Design review of a nanobody against a bacterial stress-response A/B barrel protein

The target is a stress-response A/B barrel domain-containing protein from bacteria.

Target sequence: MIRHIVMVKLPQEIRAEAVEAIEAGMAPLPGKLSEIKYMDVGANISSSPKAHDLAIVLDFEDEAGLGVFAADPDHKEVVSYIRSRAESISIVDYVL

Starting nanobody sequence: EVQLVESGGGLVQAGGSLRLSCVASGIELIGIRLAWYRQPPGNERDWVATILFKQTKYADSVKGRFTVSRDNAKNTLYLQMNSLEPEDTATYYCWDELHNIWGQGTLVTVSS

Modelled complex:
């Protein structure tokens, strides 16, 4: 089992709108892709200056499942949205 | 340089249909919030429809008659207009929210 974690930091002026858009774009993916064994998308509640604004957590059986997710056109739309607006994107993958 | 080019406008009788296209060059449309606006003769530019991912929103005046869609592989935004009314007569523009870029517009004239 592989856990894929993404943390996104967004400009203050678009934060609420962007978090909502990313949540909405990610929401249908588990129903579409059986390779997603778990998904959670969470908005930050911390006031820490080190906090990011949103986290995306996904579990896959293996790297093949992660590859199917990475190639999905609907997921790619969300990735493109994030990349064009984010101040920072951090990623970690690890074996469960 | 980003460019948006609308096409598909023309003269159509009330009750008819048209499909507008907006082709982008210089950038890929994937992940961009896109919209259609229209400017009736002698009036301000009015919002018509917006699309982001698969989420669409419509002005009340066009709900049920117009459908916005996108084809990211063709880098194209579409507006399918059905049950056209004379009040739909306008120049139609596509808009890229991220770069704040407009197309040149395409004229739709609906005759009674």
């Amino acid at each position: 089992m592989i856990r894929h974690i993404v943390m996104v930091k967004l400009p203050q002026e678009i934060r609420a709108e962007a978090v909502e858009a990313i949540e909405a774009g990610m929401a249908p993916l588990p129903g579409k892709l059986s390779e997603i064994k778990y998904m959670d998308v969470g908005a930050n509640i911390s006031s820490s200056p080190k906090a990011h604004d949103l986290a995306i957590v996904l579990d896959f059986e293996d790297e093949a499942g992660l590859g199917v997710f990475a190639a999905d056109p609907d997921h790619k739309e969300v990735v493109s949205y994030i990349r064009s607006r984010a101040e920072s994107i951090s990623i970690v993958d690890y074996v469960l | 340089e980003v460019q948006l080019v609308e096409s598909g406008g023309g003269l159509v009788q009330a009750g008819g249909s048209l499909r507008l296209s907006c082709v982008a060059s210089g950038i890929e449309l994937i992940g961009i919030r896109l919209a259609w606006y229209r400017q009736p003769p002698g009036n301000e530019r009015d919002w018509v429809a917006t699309i982001l991912f698969k989420q669409t929103k419509y002005a009340d005046s066009v709900k049920g008659r117009f459908t916005v869609s996108r084809d990211n592989a063709k880098n194209t935004l579409y507006l399918q207009m059905n049950s056209l009314e004379p009040e739909d007569t306008a120049t139609y523009y596509c808009w890229d929210e991220l770069h704040n870029i407009w197309g040149q517009g395409t004229l739709v004239t609906v005759s009674s």

All structures and outcomes described here come from computation, and none has been measured in an experiment.

The first candidate makes two changes in the nanobody's CDR1, Ile30Leu and Ile32Gln (numbered sequentially along the chain). Ile30 lies against the target's Lys76, Glu77 and Ser80 and hydrogen-bonds to Ser80 through its backbone, while Ile32 only grazes the target's Arg85. The candidate ranks higher than the starting design and becomes the reference, the design on which further changes are made. Leu30 keeps all of these contacts except Lys76, and Gln32 hydrogen-bonds to the target's Ser84 and Arg85. Arg85 also gains a salt bridge from the binder's Glu97 and loses a hydrogen bond from the Gly31 backbone. An amide plausibly suits this polar patch better than a hydrocarbon does, though the two changes share the credit.

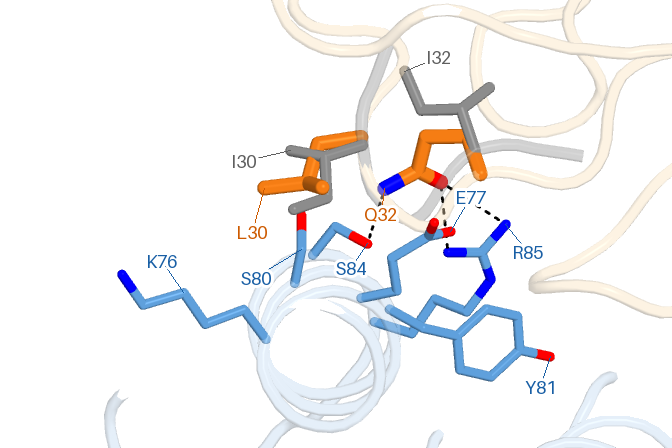
Ile30Leu and Ile32Gln near the target's Glu77, Ser80, Ser84 and Arg85, with old side chains in gray, new ones in orange and target residues in blue. Only one of the repeated predictions is pictured each time, with dashes for its possible hydrogen bonds; only those that persist from model to model count as bonds in the text.

The next candidate pairs Arg33Tyr in CDR1 with Leu98Ile in CDR3. Arg33 forms a salt bridge with the target's Glu17, and Leu98 rests on the target's Arg85. Predicted affinity falls, and the reference stands. Ile98 still rests on Arg85, but Tyr33 gives up Glu17 and only brushes Arg85. The lost charge pair is the likelier cost.

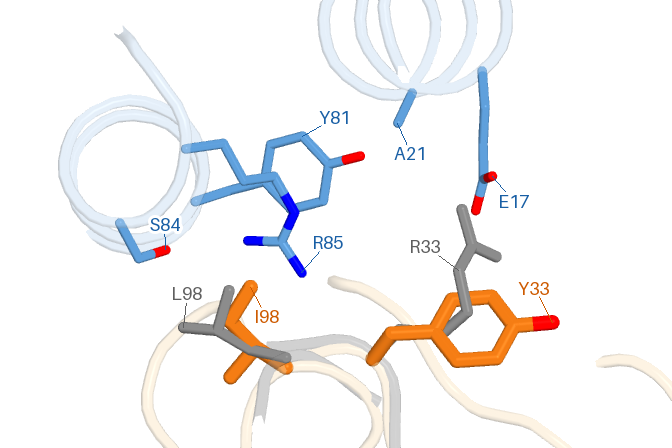
Arg33Tyr and Leu98Ile with the target's Glu17, Tyr81 and Arg85.

Gly31Tyr and Leu98Glu are tried together. The binder's Gly31 sits just within reach of the target's Glu77, Ser80 and Tyr81, and Leu98 covers Arg85. This candidate ranks far lower and is dropped. It has no reliably predicted binding position, so its contacts cannot be read. A ring may not fit where glycine brings the loop close to the helix, and glutamate removes a nonpolar contact even though its charge complements arginine.

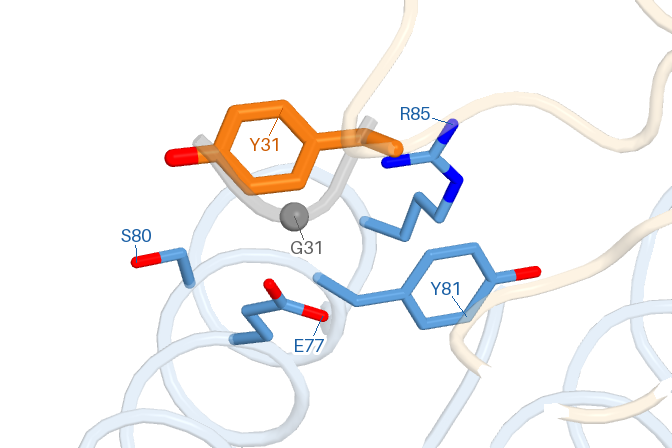
Gly31Tyr beside the target's Glu77, Ser80, Tyr81 and Arg85.

Another candidate combines Leu30Ile with Gly31Phe. Leu30 contacts the target's Glu77 and Ser80, and Gly31 lightly meets the same stretch of helix. The pair is predicted to weaken binding greatly, and the complex is no longer modelled with confidence. Since the starting design accommodates Ile30, suspicion falls mainly on the bulk of Phe31.

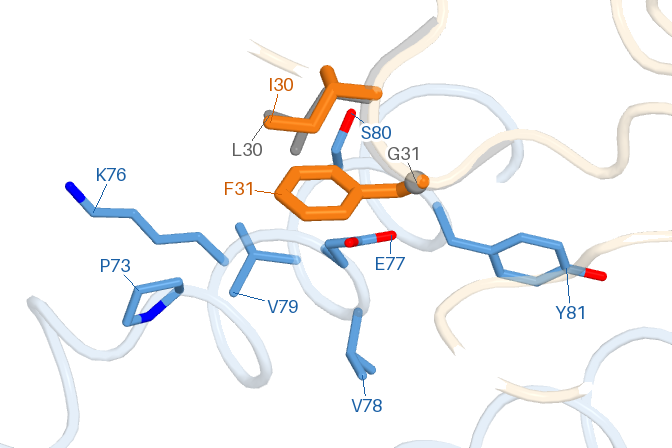
Leu30Ile and Gly31Phe, overlaid on the reference pose, near the target's Lys76, Glu77, Ser80 and Tyr81.

Phe53Tyr in CDR2 comes with Leu98Phe. Phe53 nestles among the target's Gly25, Glu77, Val78 and Tyr81, while Leu98 leans on Arg85. Predicted affinity drops sharply, leaving the reference in place. The binding position is uncertain. Tyrosine may push a hydroxyl into a largely nonpolar site with no partner for it, and the ring at 98 may do harm of its own.

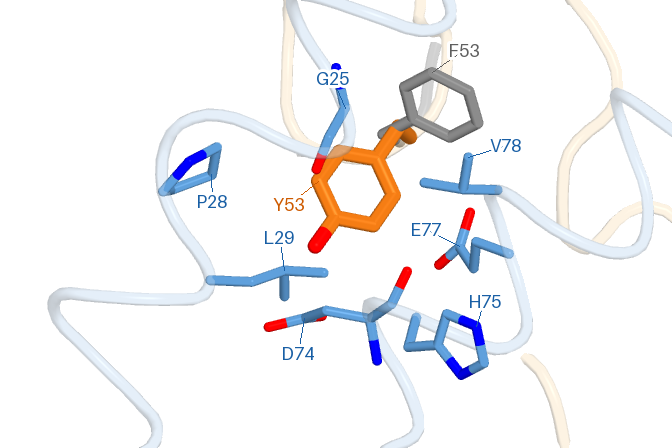
Phe53Tyr, overlaid on the reference pose, among the target's Gly25, Pro28, Glu77 and Val78.

The following candidate carries Gln55Trp in CDR2 and Leu98Tyr. Gln55 hydrogen-bonds to the backbone of the target's Ala24, and Leu98 lies along Arg85. It ranks far below the reference and yields no dependable model of the complex. Either large ring could crowd the interface, and their effects cannot be separated.

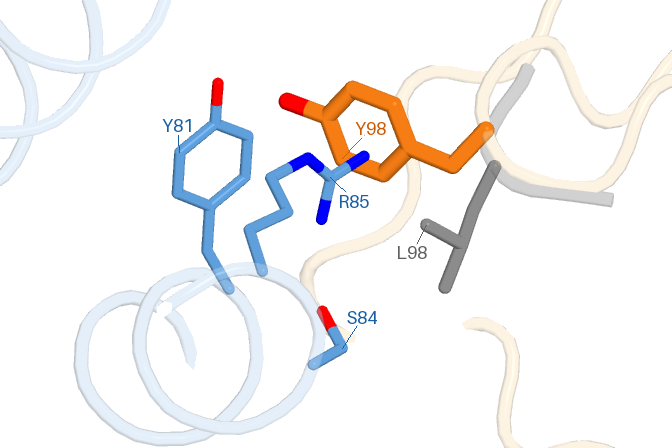
Leu98Tyr, overlaid on the reference pose, next to the target's Tyr81, Ser84 and Arg85.

Leu30Phe is then paired with Phe53Tyr. Leu30 meets the target's Glu77 and Ser80, and Phe53 sits against Gly25, Glu77, Val78 and Tyr81. A large fall in predicted affinity follows, again without a trustworthy pose. Both candidates containing Tyr53 end this way, which adds to the doubt about its hydroxyl and leaves Phe30 hard to judge.

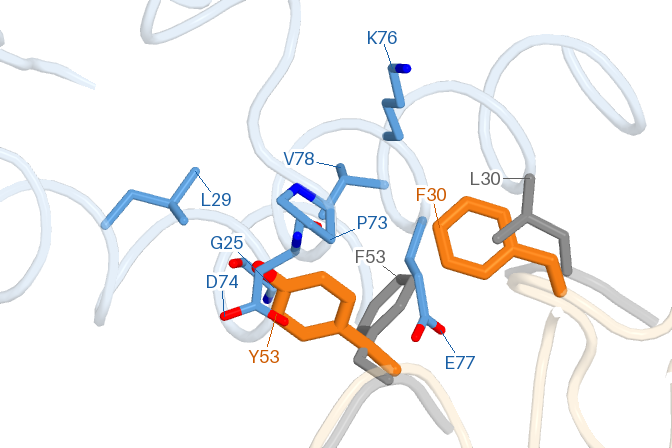
Leu30Phe and Phe53Tyr, overlaid on the reference pose, with the target's Gly25, Lys76, Glu77 and Val78.

Gly31Leu and Leu98Asp alter the glycine that skims the target's Glu77, Ser80 and Tyr81 and the leucine that covers Arg85. The candidate ranks much lower, and where it would sit is unclear. It resembles the earlier pairing of a bulky residue at 31 with an acid at 98, suggesting that the trouble is not confined to aromatic rings.

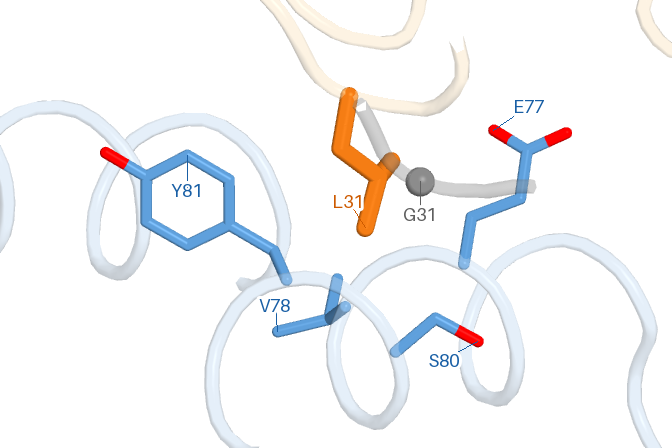
Gly31Leu facing the target's Glu77, Val78, Ser80 and Tyr81.

Phe53Ile and Gln55Met both fall in CDR2. Phe53 touches the target's Gly25, Glu77, Val78 and Tyr81, and Gln55 bonds to the Ala24 backbone. Together they are predicted to strengthen binding greatly, and this candidate becomes the reference. Ile53 lets go of Gly25, keeps the other contacts and reaches the target's Ala21 and Ile22. Met55 trades the hydrogen bond for contact with Glu17, Glu20 and Ala21. The binder's Leu52 now also meets Glu17 and Ala21, Arg33 settles against Glu17, and Glu97 no longer sits close to that like charge. A compact branched residue and a flexible nonpolar one probably let the loop fit more closely against the helices, although neither is tested alone.

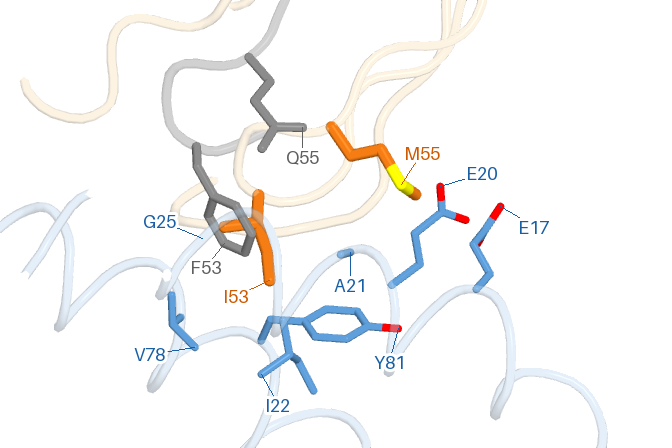
Phe53Ile and Gln55Met with the target's Glu17, Glu20, Ala21, Ile22, Val78 and Tyr81.

From this reference come Ile53Thr and Glu97Arg. Ile53 fills the space among the target's Ala21, Ile22, Glu77, Val78 and Tyr81, and Glu97 in CDR3 forms a salt bridge with Arg85. Predicted affinity falls steeply, and neither change is kept. No reliable pose emerges, but both are chemically suspect: threonine puts a hydroxyl in the nonpolar site, and arginine would face another positive charge.

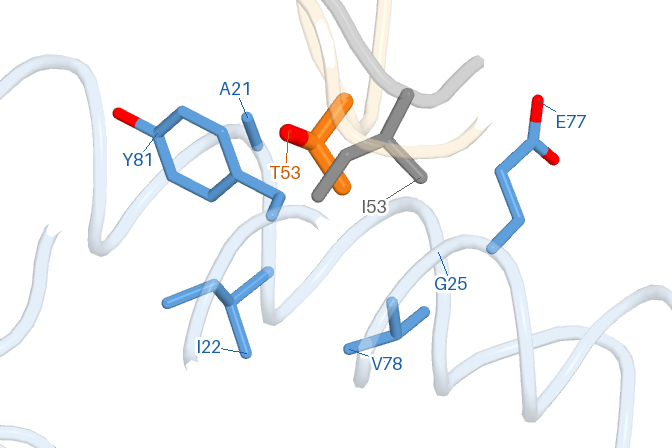
Ile53Thr, overlaid on the reference pose, among the target's Ala21, Ile22, Val78 and Tyr81.

Gly31Gln is combined with Leu52Phe in CDR2. Gly31 makes slight contact with the target's Glu77 and Tyr81, and Leu52 lies against Glu17, Ala21 and Tyr81. The result ranks far lower, with its placement unresolved. A polar side chain at 31 thus accompanies the same outcome as the nonpolar ones, consistent with a need for glycine's small size or backbone freedom. Phe52 may also be too large.

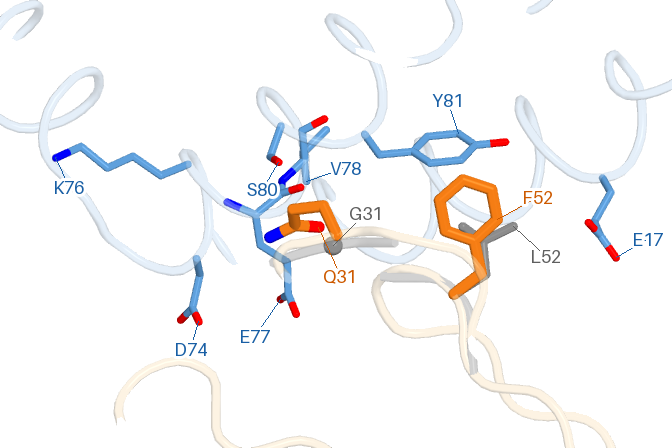
Gly31Gln and Leu52Phe, overlaid on the reference pose, near the target's Glu17, Glu77, Ser80 and Tyr81.

Leu30Asn and Leu98Lys replace the leucine on the target's Glu77 and Ser80 and the one on Arg85. They are predicted to weaken binding substantially and are set aside. Asn30 keeps Glu77 and the backbone bond to Ser80 but no longer rests against that serine, and Lys98 finds no stable partner. Elsewhere the binder loses Gln32's bond to Ser84, Arg33's close fit against Glu17 and Ile53's contact with Ile22. Less nonpolar cover, together with a positive charge near Arg85, appears to loosen the wider interface.

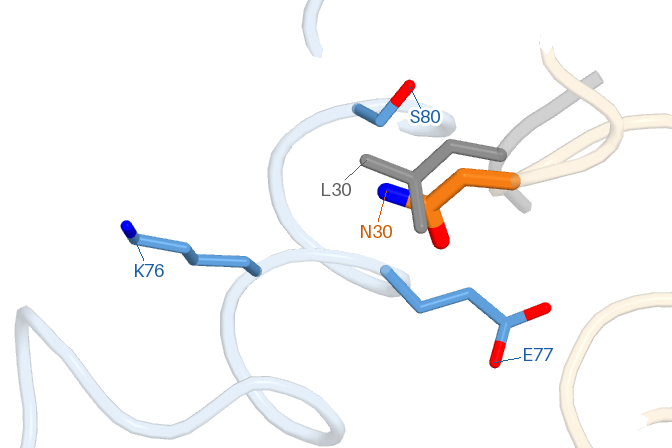
Leu30Asn beside the target's Lys76, Glu77 and Ser80.

Arg33Met and Glu97Gly change the binder residues that form salt bridges with the target's Glu17 and Arg85, respectively. This candidate ranks far lower. Met33 only skims those two target residues, and Gly97 makes no lasting contact. The binder's Lys54 gains a contact with the target's Pro28 but loses its salt bridge to Glu77, and Gln32 loses its bond to Ser84. The missing charge pairs offer the simplest explanation.

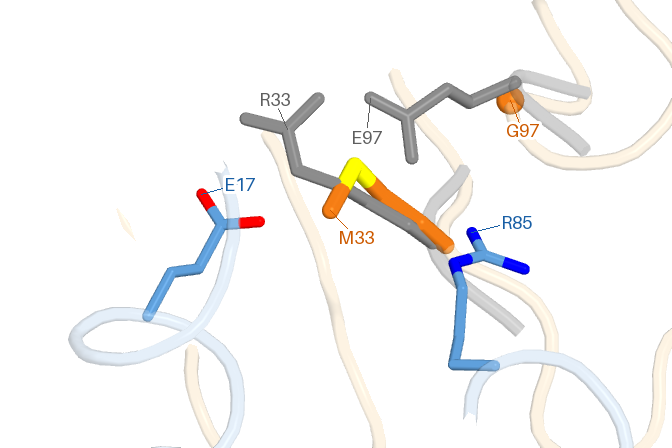
Arg33Met and Glu97Gly with the target's Glu17 and Arg85.

Leu30Met and Glu97Asp are tried next. Leu30 rests on the target's Glu77 and Ser80, with a backbone bond to the latter, and Glu97 pairs with Arg85. Predicted affinity rises, and both changes pass into the new reference. Met30 and Asp97 make the same contacts as their predecessors, so the contacts do not explain the gain. Methionine may mould better to the helix, or the shorter acid may hold its salt bridge with less freedom to move.

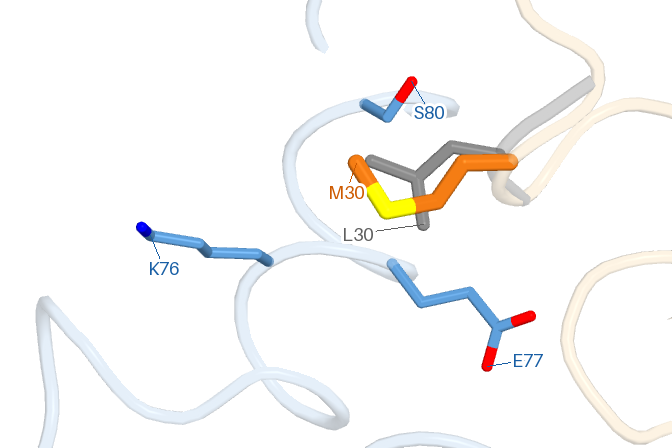
Leu30Met beside the target's Lys76, Glu77 and Ser80.

A further candidate carries Lys54Ser and Met55Ser in CDR2. Lys54 lies against the target's Asp74 and forms salt bridges with it and Glu77, while Met55 covers Glu20 and Ala21. It ranks much lower and cannot be placed on the target with confidence. Serine is short and neutral, so it probably replaces neither the charge pairing nor the nonpolar cover.

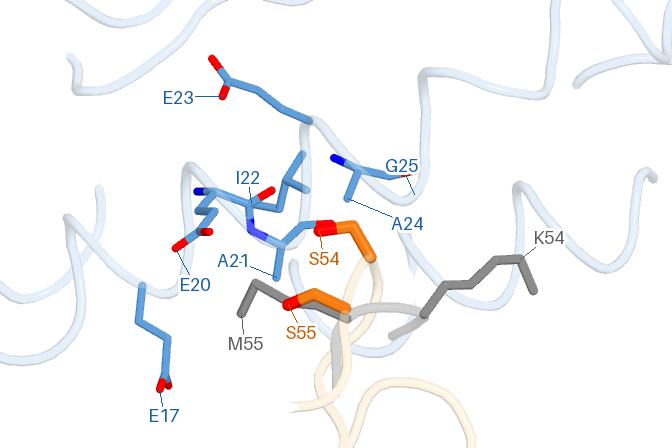
Lys54Ser and Met55Ser, overlaid on the reference pose, along the target's Glu17, Glu20, Ala21 and Gly25.

Leu52Pro and Met55Pro act on the same loop. Leu52 contacts the target's Glu17, Ala21 and Tyr81, and Met55 contacts Glu20 and Ala21. The modelled affinity falls a long way, with no convincing pose. Proline restricts the backbone and lacks an amide hydrogen, so the pair may distort CDR2 as well as shorten its reach.

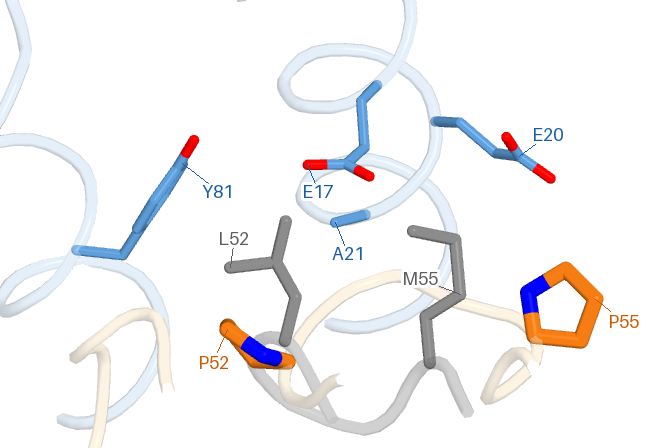
Leu52Pro and Met55Pro, overlaid on the reference pose, near the target's Glu17, Glu20, Ala21 and Tyr81.

Met55Phe comes with Asp97Glu. Met55 lies over the target's Glu20 and Ala21, and Asp97 pairs with Arg85. The candidate ranks lower, so the reference is retained. Both new residues keep those contacts, but a salt bridge between the binder's Lys57 and the target's Glu20 disappears. The rigid ring may disturb that neighboring pair, and the return to glutamate may undo part of the earlier gain.

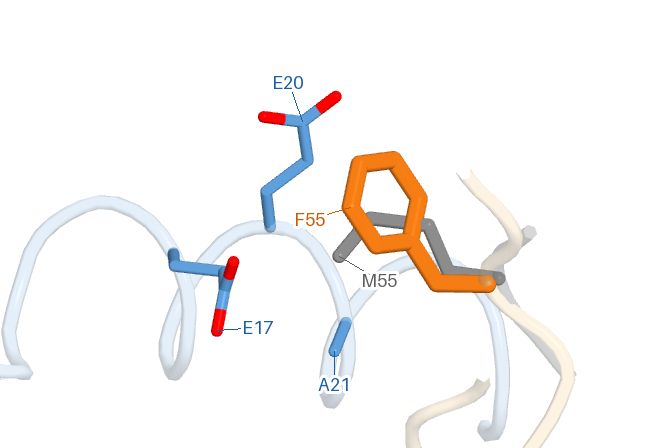
Met55Phe against the target's Glu17, Glu20 and Ala21.

Met30Glu and Arg33Leu both lie in CDR1, where Met30 contacts the target's Glu77 and Ser80 and Arg33 pairs with Glu17. These changes are predicted to weaken binding greatly and are not adopted. Glu30 still meets both residues and hydrogen-bonds to Ser80, though no longer through its backbone, and Leu33 scarcely reaches Glu17 or Arg85. The binder also loses Gln32's bond to the Ser80 backbone and Lys57's salt bridge to Glu20. An acid beside Glu77 is likely unfavorable, and Glu17 again goes without its arginine partner.

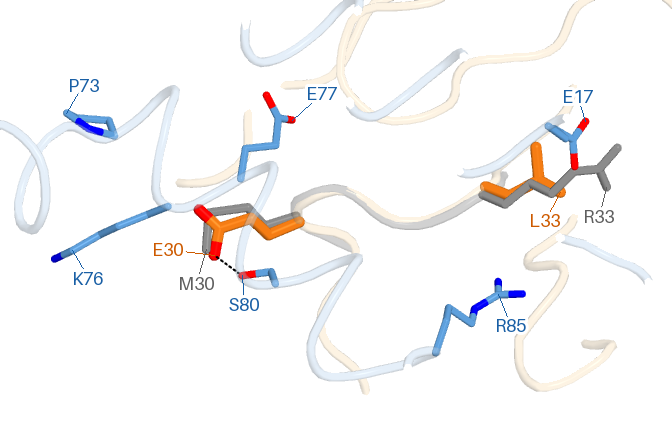
Met30Glu and Arg33Leu with the target's Glu17, Glu77, Ser80 and Arg85.

Met30Leu is paired with Leu98Ala. Met30 sits on the target's Glu77 and Ser80, and Leu98 on Arg85. The candidate ranks far lower. Leu30 keeps the same contacts, whereas Ala98 hardly reaches Arg85. The binder's Gln32 loses its bonds to Ser80 and Ser84, and Lys54 loses its salt bridge to Glu77. New contacts from Lys54 to the target's Gly25 and Pro28, and from Met55 to Glu17, do not compensate. Because Leu30 served in earlier references, the shortened side chain at 98 is the likelier main cause.

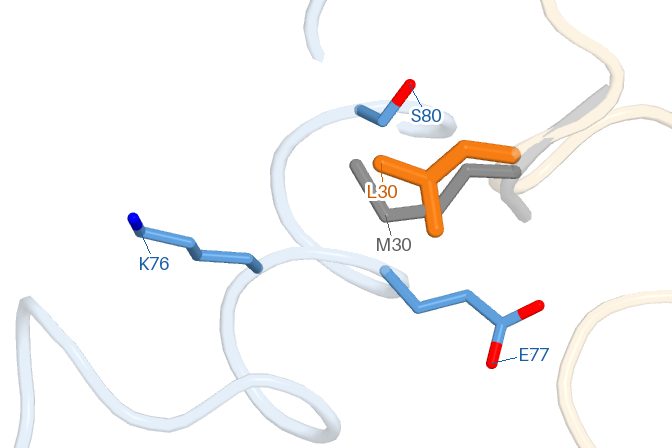
Met30Leu beside the target's Lys76, Glu77 and Ser80.

The best design overall is the reference reached with Leu30Met and Glu97Asp. It differs from the start by Ile30Met, Ile32Gln, Phe53Ile, Gln55Met and Glu97Asp, ranks far higher, and has a confidently predicted interface.

Final nanobody sequence: EVQLVESGGGLVQAGGSLRLSCVASGIELMGQRLAWYRQPPGNERDWVATILIKMTKYADSVKGRFTVSRDNAKNTLYLQMNSLEPEDTATYYCWDDLHNIWGQGTLVTVSS

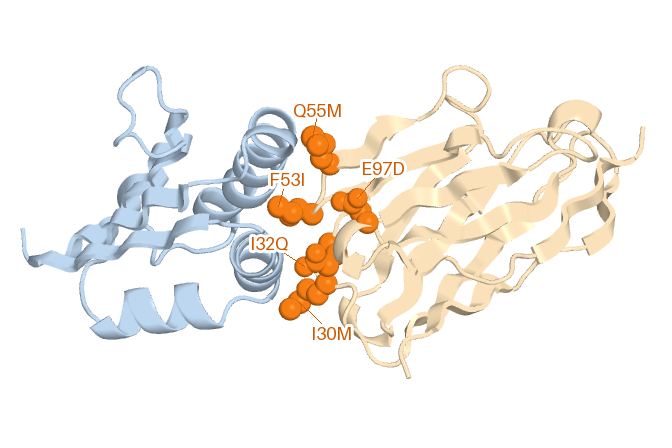
The final complex, with the target in pale blue, the binder in pale orange and the side chains that differ from the start as orange spheres.

On this target, the predictions favor a binder that fills a nonpolar patch between helices and pairs with the charges around it. At the center, the binder's Ile53 fits among the target's Ala21, Ile22, Glu77, Val78 and Tyr81, supported by Leu52 and a flexible Met55 over Ala21. Along the helix carrying the target's Ser80, the preferred binder residues are a nonpolar Met30, an unchanged Gly31 and a Gln32 that hydrogen-bonds to Ser80 and Ser84. The target's acids call for positive partners: Arg33 for Glu17, Lys57 for Glu20, and Lys54 for Asp74 and Glu77, with framework Arg70 and Asn72 also engaging Glu77. The target's Arg85 is best served by a short acid at 97 and leucine at 98.

The predictions disfavor adding a side chain at binder position 31, a hydroxyl at 53, a polar or acidic residue at 30, or rings, serines and prolines at the CDR2 positions where they were tried. They also argue against giving up Arg33, the acid at 97 or Leu98. Every candidate carries two changes, so these preferences are inferred from pairs, and they are best supported where the same pattern recurs with different partners.